The binder covers a face of a DUF488 domain-containing protein where a strand, loops and helices meet, mixing charged side chains with aromatic and aliphatic ones. It is a nanobody, with its three binding loops called CDR1, CDR2 and CDR3. All structures and binding outcomes here are computational predictions, and none comes from an assay.

Target sequence: MNIKLKRTYDAPEANDGYRVLVDRLWPRGIKKENLHADEWAKTIAPTTECRKTFNHDPERFDSFVSTYTAELNSNPDAETFVEQLKKLDLTTVTLLFSDKDTKYNNAVVLKKWLESKLK

Starting nanobody: EVQLVESGGGLVEAGGSLRLSCVASGLTLSDYNLAWFRQVPGQEREFVSHITYGTGRTYYADSVKGRFTISRDNAKNAMYLQMNELKPDDTAVYYCAAKDISVLLWRAEETMGFWGQGTQVTVSS

Backbone model:
Amino acid sequence: MNIKLKRTYDAPEANDGYRVLVDRLWPRGIKKENLHADEWAKTIAPTTECRKTFNHDPERFDSFVSTYTAELNSNPDAETFVEQLKKLDLTTVTLLFSDKDTKYNNAVVLKKWLESKLK
Amino acid sequence: EVQLVESGGGLVEAGGSLRLSCVASGLTLSDYNLAWFRQVPGQEREFVSHITYGTGRTYYADSVKGRFTISRDNAKNAMYLQMNELKPDDTAVYYCAAKDISVLLWRAEETMGFWGQGTQVTVSS
Repeated sequence: MNIKLKRTYDAPEANDGYRVLVDRLWPRGIKKENLHADEWAKTIAPTTECRKTFNHDPERFDSFVSTYTAELNSNPDAETFVEQLKKLDLTTVTLLFSDKDTKYNNAVVLKKWLESKLK
Repeated sequence: EVQLVESGGGLVEAGGSLRLSCVASGLTLSDYNLAWFRQVPGQEREFVSHITYGTGRTYYADSVKGRFTISRDNAKNAMYLQMNELKPDDTAVYYCAAKDISVLLWRAEETMGFWGQGTQVTVSS
């Protein structure tokens, strides 16, 4: 399974495959019909507290990785999401995120976590 | 008030076909992830198929893959399940569900979306 990252504000592409919004908040300025997401995995996004503590600050990213990974490891919905991906026989999953920082964001952490769970 | 109403169930011989329909009032089905579940008495509800609101991708449980086809008709505010090559093991009550896009698709919990009352499908040998 190929896991891609894409900002919610970037254009959808045919090779995006299964498109999943992985933020807790809906992207500002995007109507539901225009996001073209197949699923909103809201309940596996970082908690409000975790997101606010990180506050998009690259210097806090290592702490954020630890906290968000711990949230994922203890979250039954994250386990359910992994099992869902295994059974859907998907070639490509694209994680959609709104953060303008493409290196230091929640989708990067989630991708790494999913790769560890999907083999 | 939101209502999902299934129809098209009944008795059919093994190898036969049925088409289930789910018609909604009080909501617009194209805004939801749509699914069919089925239940045999004494067992938990089993995922059958879903169609996503975004790209309209379809997914099937292994037990029905290749035999069942989910579809929707936005103009009629309806969802369908075409069931071919029916087997006695397909005997169940079939439920349609409309789930908010923020709800994981494989969760069968009734509080996580809108559900119909069910339609009985009985496949005789």

Residues are numbered sequentially along each chain, without an antibody numbering scheme. Every change is to the binder and is made on the running best, initially the starting nanobody. Changes carry forward only when a variant takes over that role.

## Trial 1: position 33

The change p.Asn33Ser shortens a polar CDR1 side chain, whose partners are unknown because the starting design has no reliable placement on the target. The variant's predicted binding is weaker than that of the running best. It cannot be placed reliably either, so no contact explains the drop.

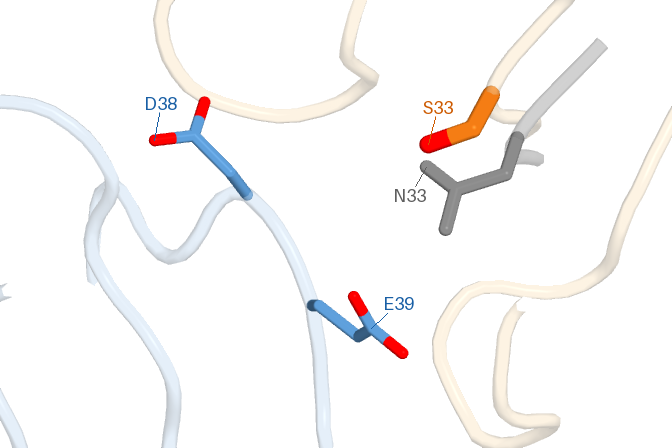
Close-up of p.Asn33Ser with target Asp38 and Glu39, showing the old side chain in gray, the new one in orange and target residues in blue. Only one of the repeated predictions is pictured each time, with dashes for its possible hydrogen bonds; the description keeps to bonds found in a majority of the models.

## Trial 2: positions 57 and 106

In p.Arg57Ile + p.Trp106Phe, CDR2 loses a positive charge and CDR3 takes a smaller ring; neither old residue has established contacts. Binding probably improves, and this variant becomes the running best. A credible complex emerges, with Ile57 against target Tyr18. Binder Phe106 rests on the helix bearing target Gln84, Lys87 and Leu88, its backbone hydrogen-bonding to Gln84. Both nonpolar groups plausibly suit these surfaces, though their contributions cannot be separated.

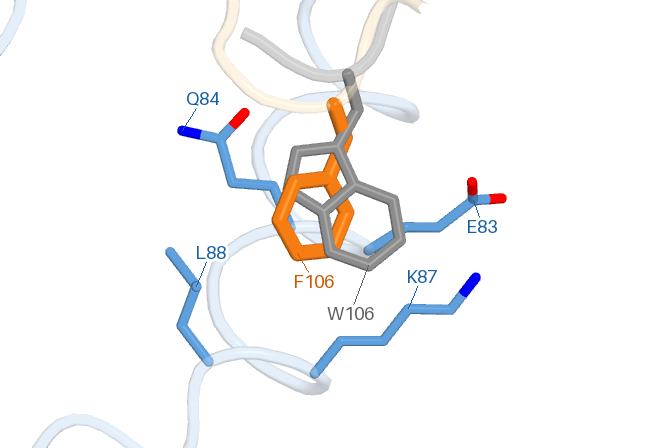
The p.Trp106Phe change with target Glu83, Gln84, Lys87 and Leu88.

## Trial 3: positions 54 and 105

The pair p.Gly54Met + p.Leu105Tyr enlarges two residues. Binder Gly54 grazes target His36, Ala37 and Asp38, while the backbone of binder Leu105 hydrogen-bonds to target Gln84. Predicted binding is sharply down against the running best. The model no longer settles on a placement; either new side chain might fit poorly.

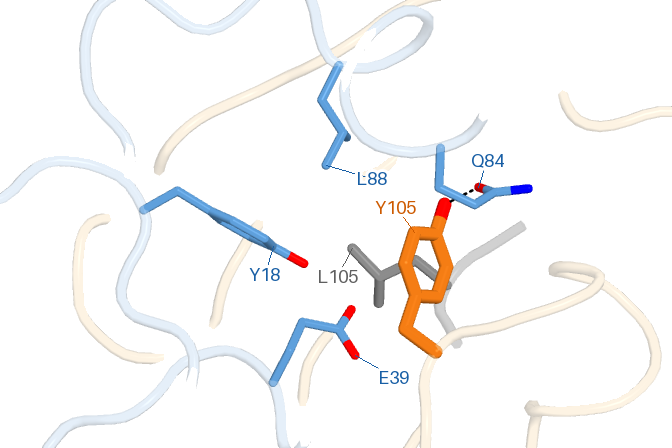
The p.Leu105Tyr change with target Tyr18, Glu39, Gln84 and Leu88.

## Trial 4: positions 53 and 101

With p.Tyr53Arg + p.Ile101Glu, two charges enter the interface. Binder Tyr53 lies against target Lys32. Binder Ile101 touches target Trp26, Lys32 and Trp40, and pairs backbone to backbone with Trp40. Computed binding is far weaker than that of the running best, and no dependable complex forms. Arginine beside a lysine and a carboxylate among tryptophans are both plausible liabilities.

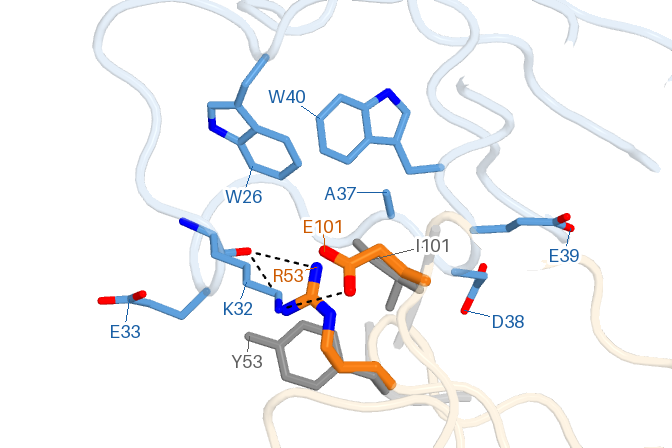
The p.Tyr53Arg + p.Ile101Glu changes with target residues including Trp26, Lys32 and Trp40.

## Trial 5: positions 33 and 100

Next comes p.Asn33Phe + p.Asp100Ser. Binder Asn33 hydrogen-bonds to the backbone of target Asp38, and binder Asp100 just reaches target Lys32. Binding probably deteriorates greatly, with the binder's placement left uncertain. Phenylalanine cannot make the asparagine's hydrogen bond and serine lacks a charge to complement the lysine, so either loss could matter.

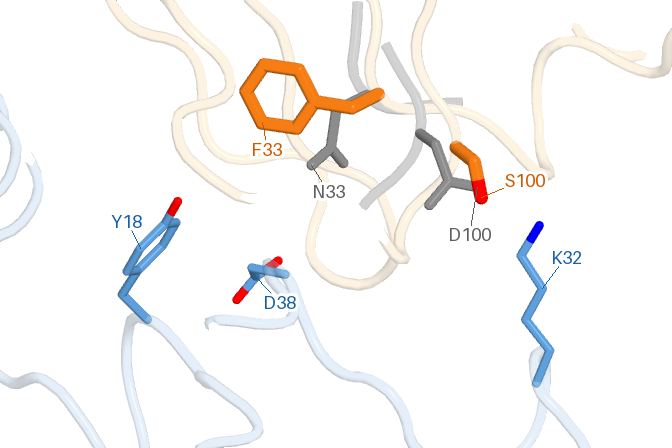
The p.Asn33Phe + p.Asp100Ser changes with target Tyr18, Lys32 and Asp38.

## Trial 6: positions 53 and 104

The pair p.Tyr53Thr + p.Leu104Thr shrinks the binder tyrosine on target Lys32 and the binder leucine on target Asp77 and Thr80. Predicted binding is about flat, and the running best stays. Thr53 only brushes target Ala37 and Asp38, as Thr104 does target Glu39, Thr80 and Gln84. Binder Arg107 loses its salt bridge to target Asp77, but binder Asp100 gains one to target Lys32 and binder Ile101 reaches target Asp38. These gains may offset the losses.

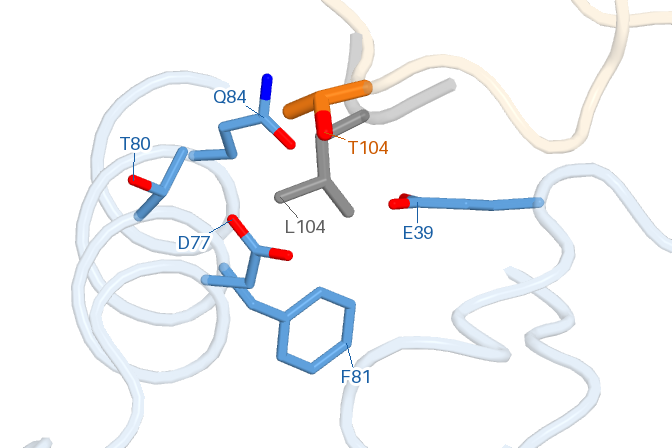
The p.Leu104Thr change with target Glu39, Asp77, Thr80, Phe81 and Gln84.

## Trial 7: positions 54 and 101

In p.Gly54Tyr + p.Ile101Thr, a ring replaces the glycine skirting target His36 to Asp38, and a smaller, polar residue replaces the isoleucine on target Trp26, Lys32 and Trp40. The variant is expected to bind more weakly than the running best. Tyr54 meets target Arg19 and His36, and its backbone bonds to Asp38. Thr101 keeps the backbone pairing and touches target Asp38, but gives up the isoleucine's packing, which may outweigh the CDR2 gains.

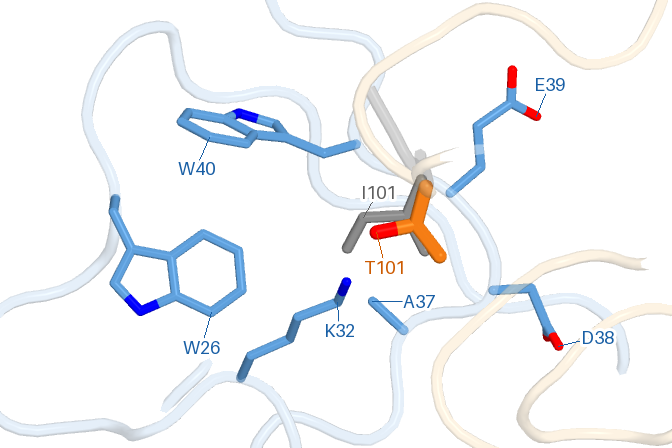
The p.Ile101Thr change with target Trp26, Lys32 and Ala37 through Trp40.

## Trial 8: positions 52 and 104

This trial makes p.Thr52Lys + p.Leu104Ala. Binder Thr52 touches and hydrogen-bonds to target Asp38, while binder Leu104 sits on target Asp77 and Thr80. Binding probably deteriorates severely, and no trustworthy arrangement remains. Since threonine at 104 is tolerated in trial 6, suspicion leans toward the lysine, perhaps too long for threonine's bond despite its complementary charge. Alanine could still contribute.

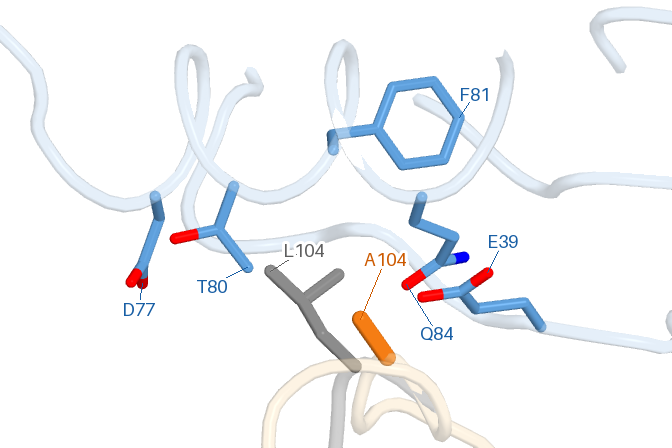
The p.Leu104Ala variant overlaid on the earlier design's pose, with target Glu39, Asp77, Thr80, Phe81 and Gln84.

## Trial 9: positions 31 and 54

The changes are p.Asp31Glu + p.Gly54His. Binder Asp31 bonds through its backbone to target Lys32, and binder Gly54 lightly touches target His36 to Asp38. Computed binding is level with the running best, which is retained. Glu31 preserves the backbone bond. His54 contacts and hydrogen-bonds to target His36, and its backbone bonds to Asp38. Position 54 can evidently hold a ring, but the added contacts bring no clear net benefit.

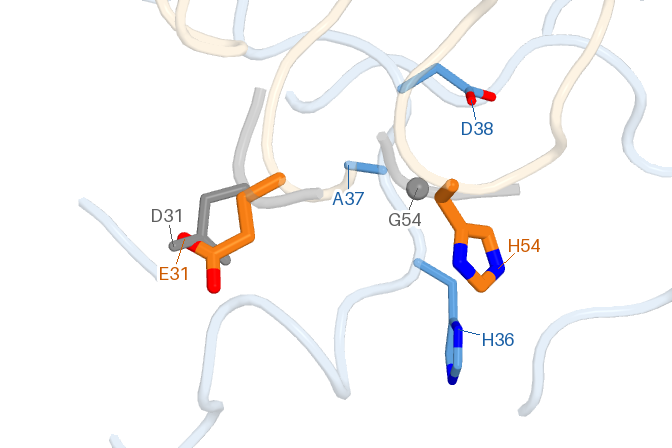
The p.Asp31Glu + p.Gly54His changes with target His36, Ala37 and Asp38.

## Trial 10: positions 102 and 106

The pair p.Ser102Ala + p.Phe106Tyr removes one CDR3 hydroxyl and adds another. Binder Ser102 lies on target Trp40, and binder Phe106 on target Gln84, Lys87 and Leu88. Predicted binding is weaker than that of the running best. Without a reliable complex, neither the lost hydroxyl nor the added one can be singled out.

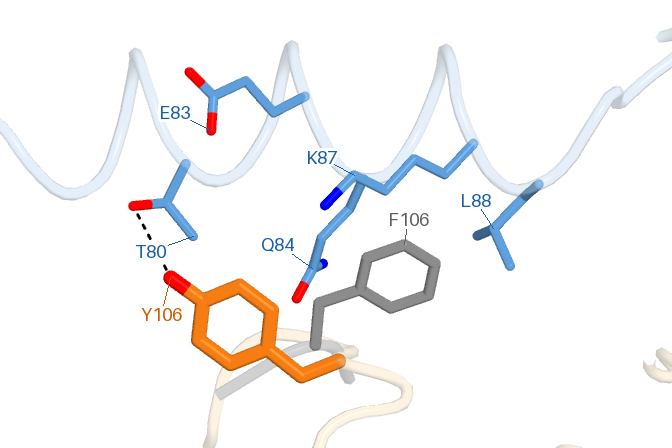
The p.Phe106Tyr change with target Thr80, Glu83, Gln84, Lys87 and Leu88.

## Trial 11: positions 53 and 57

In CDR2, p.Tyr53Met + p.Ile57Tyr replaces the residues resting on target Lys32 and Tyr18, respectively. Binding probably improves, making this the running best. Met53 keeps the contact with target Lys32, which also forms a salt bridge with binder Asp100. Tyr57 spans target Tyr18 and Leu90. Flexible methionine may suit the lysine's hydrocarbon stem, although the gain belongs to the pair.

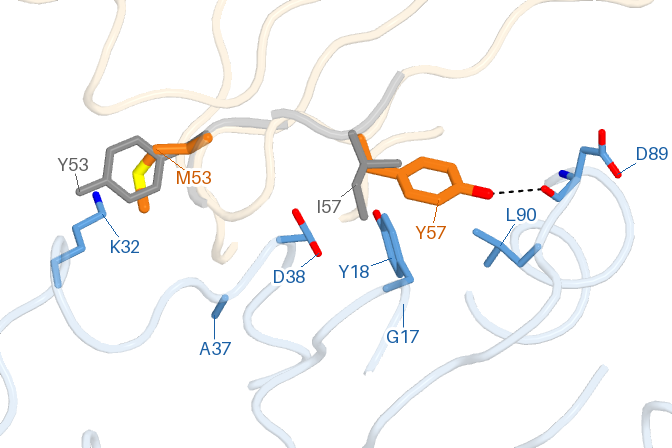
The p.Tyr53Met + p.Ile57Tyr changes with target residues including Tyr18, Lys32 and Leu90.

## Trial 12: positions 56 and 101

With p.Gly56Ser + p.Ile101Gly, a side chain is added where the binder skims target Asp38 and removed where it meets target Trp26, Lys32 and Trp40. Predicted binding is far down against the running best. Ser56 remains marginal, and Gly101 keeps only the backbone pairing. Binder Ser102 reaches target Lys42, but binder Asp31 and Met53 lose target Lys32, and binder Asn33 loses its bond to target Asp38. The isoleucine may therefore help seat the neighboring loops.

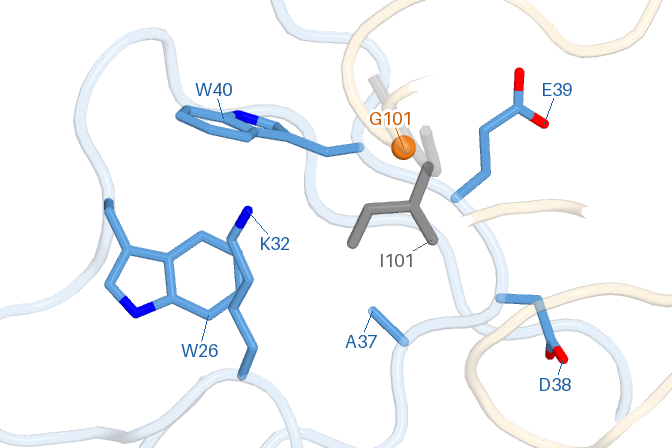
The p.Ile101Gly change with target Trp26, Lys32 and Ala37 through Trp40.

## Trial 13: position 59

The single change p.Tyr59Lys replaces a CDR2 ring lying on target Lys87 and Leu88. Modelled binding is weaker than that of the running best. Lys59 still touches target Leu88 and hydrogen-bonds to the backbone of Lys87, while binder Thr52 loses contact with target Tyr18. The new bond seems a poor exchange for a broad aromatic face, particularly with a positive charge placed near another lysine.

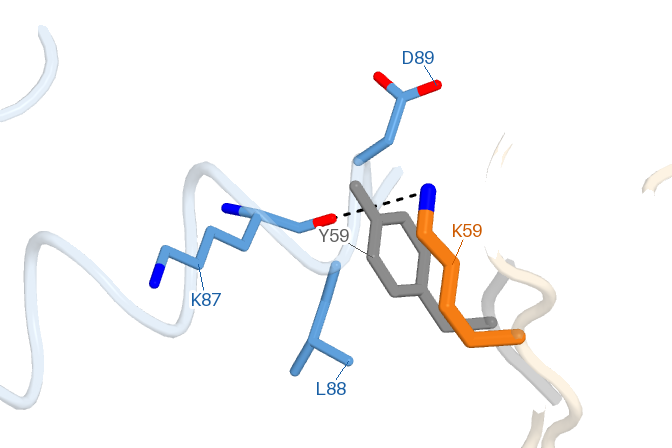
The p.Tyr59Lys change with target Lys87, Leu88 and Asp89.

## Trial 14: position 105

The change p.Leu105Asp makes a CDR3 residue acidic. In the running best, the leucine touches target Glu39, and its backbone hydrogen-bonds to target Glu39 and Gln84. Binding probably improves, so this becomes the running best. Asp105 retains only the bond to Gln84. Binder Phe106 loses target Lys87, and binder Arg107 trades its salt bridge with target Asp77 for proximity to the like-charged Lys87. The gain is due to this change alone, yet the contacts do not account for it.

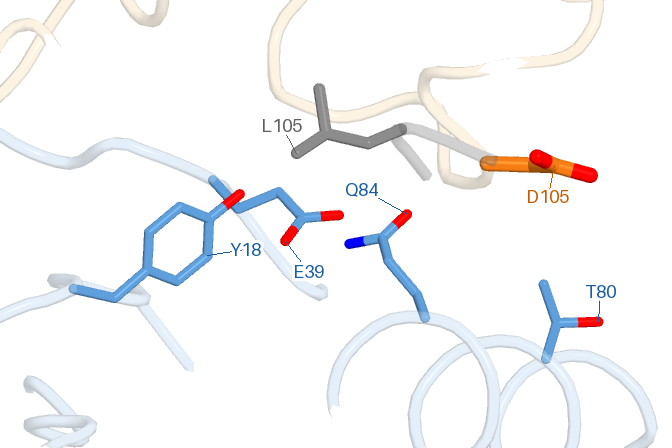
The p.Leu105Asp change with target Tyr18, Glu39, Thr80 and Gln84.

## Trial 15: positions 33 and 104

The pair p.Asn33Lys + p.Leu104Met alters the asparagine bonded to the backbone of target Asp38 and the leucine now on target Glu39, Asp77 and Phe81. Computed binding is steeply down against the running best. Lys33 bonds to target Tyr18 instead, and Met104 exchanges target Glu39 for Ile44. Binder Asp31 and Met53 lose target Lys32, and binder Tyr57 loses a bond to the backbone of target Leu88. Displacing the asparagine may unsettle CDR1 and CDR2, though methionine could share responsibility.

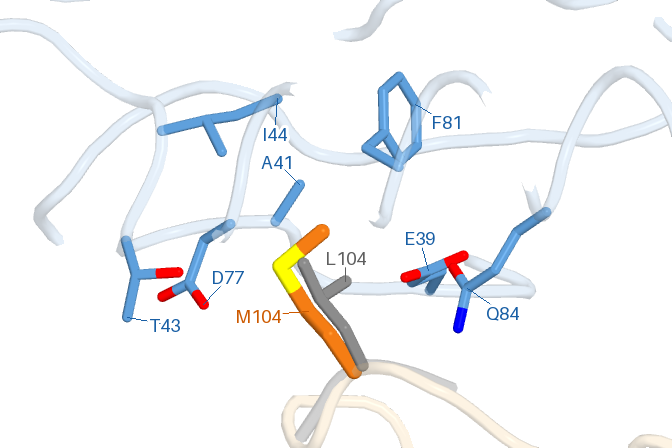
The p.Leu104Met change with target residues including Glu39, Ile44, Asp77 and Phe81.

## Trial 16: positions 56 and 57

Two neighbors change in p.Gly56Leu + p.Tyr57Ile. Binder Gly56 grazes target Asp38, while binder Tyr57 covers target Tyr18, Leu88 and Leu90 and bonds to the Leu88 backbone. Predicted binding is stronger than that of the running best, which this variant replaces. Leu56 hardly touches the target, and Ile57 contacts only Tyr18. The reduced contact leaves the gain unexplained; a better CDR2 shape is one possibility.

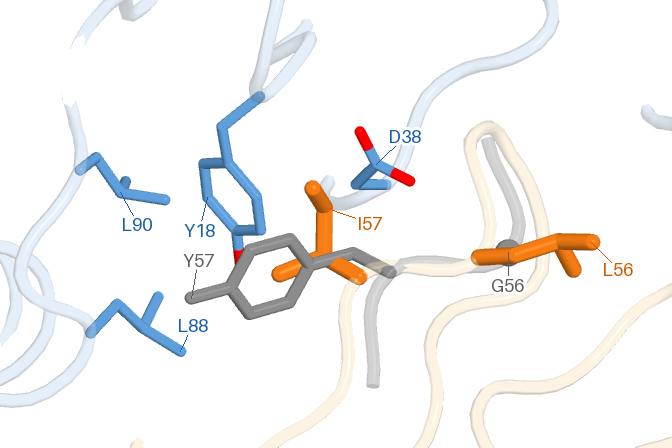
The p.Gly56Leu + p.Tyr57Ile changes with target Tyr18, Asp38, Leu88 and Leu90.

## Trial 17: positions 54 and 101

In p.Gly54Arg + p.Ile101Phe, both residues grow. The backbone of binder Gly54 now bonds to target Asp38, and binder Ile101 touches target Trp26, Lys32, Glu39 and Trp40. Binding probably deteriorates markedly. Arg54 meets target Glu33 and Ala37 but loses the backbone bond, and binder Thr55 leaves target Arg19. Phe101 keeps the isoleucine's contacts and adds target Ala37 and Asp38. Either larger residue may disturb the fit of CDR2 against the target loop.

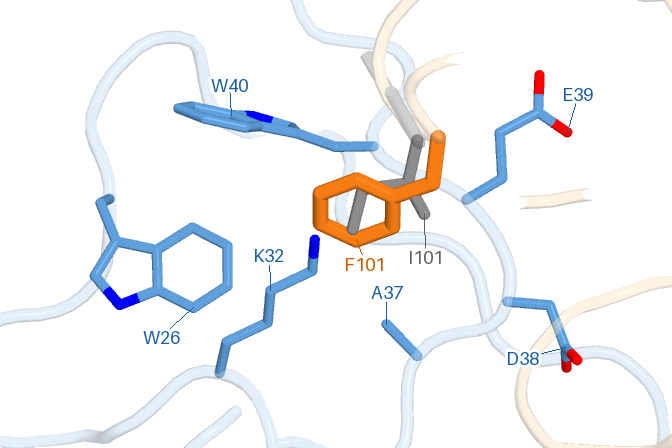
The p.Ile101Phe change with target Trp26, Lys32 and Ala37 through Trp40.

## Trial 18: position 102

The change p.Ser102Trp puts a large ring where the binder's serine rests on target Trp40. Predicted binding is down against the running best. Trp102 keeps that contact and adds target Lys42, so the contacts offer no explanation, although the bulk might strain CDR3.

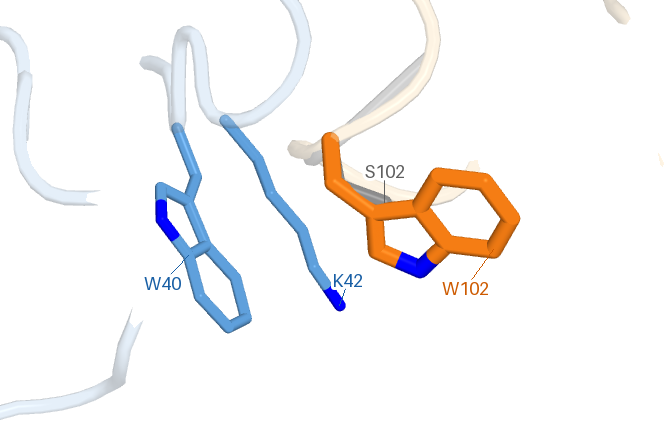
The p.Ser102Trp change with target Trp40 and Lys42.

## The resulting design

The overall best is the trial 16 design, carrying p.Tyr53Met + p.Gly56Leu + p.Arg57Ile + p.Leu105Asp + p.Trp106Phe. It has a confidently modelled interface and far better predicted binding than the start.

Final nanobody: EVQLVESGGGLVEAGGSLRLSCVASGLTLSDYNLAWFRQVPGQEREFVSHITMGTLITYYADSVKGRFTISRDNAKNAMYLQMNELKPDDTAVYYCAAKDISVLDFRAEETMGFWGQGTQVTVSS

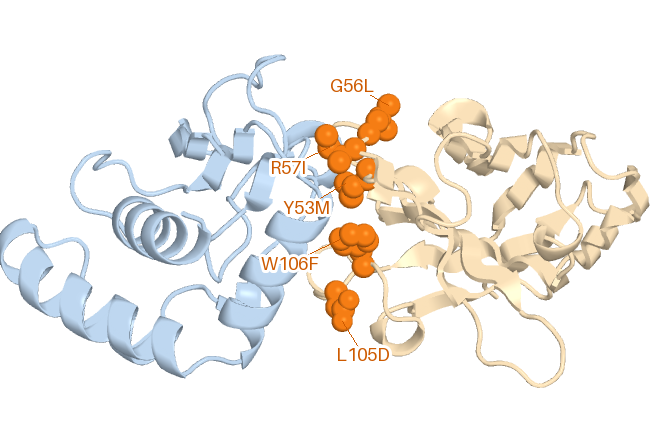
The whole final complex, with the target in pale blue, the binder in pale orange and side chains that differ from the start as orange spheres.

## What the target asks of a binder

The predictions favor short polar residues around target Asp38: binder Asn33 bonds to its backbone, and binder Thr52, Gly54 and Thr55 add further hydrogen bonds. They also favor a medium, branched hydrophobic residue at binder position 101, nestled against target Trp26, Lys32 and Trp40 and paired with the Trp40 backbone. Every replacement at 33 or 101 fares worse, though nearly all come with a second change. Target Lys32 is well served by binder Met53 alongside the acidic Asp100.

Elsewhere, the models favor nonpolar or aromatic surfaces: binder Ile57 on target Tyr18, with Leu56 beside it, binder Tyr59 and Phe106 on the target helix around Leu88, and binder Leu104 near target Phe81. Aspartate is preferred to leucine at binder position 105, for reasons that remain unclear.

The clearest things to avoid, each tested alone, are binder Ser33, Lys59 and Trp102. Long basic residues at binder positions 33 and 52 to 54 are also suspect, appearing only in pairs with large predicted losses. Added contacts are a poor guide by themselves, since variants can gain them and still be predicted to bind more weakly.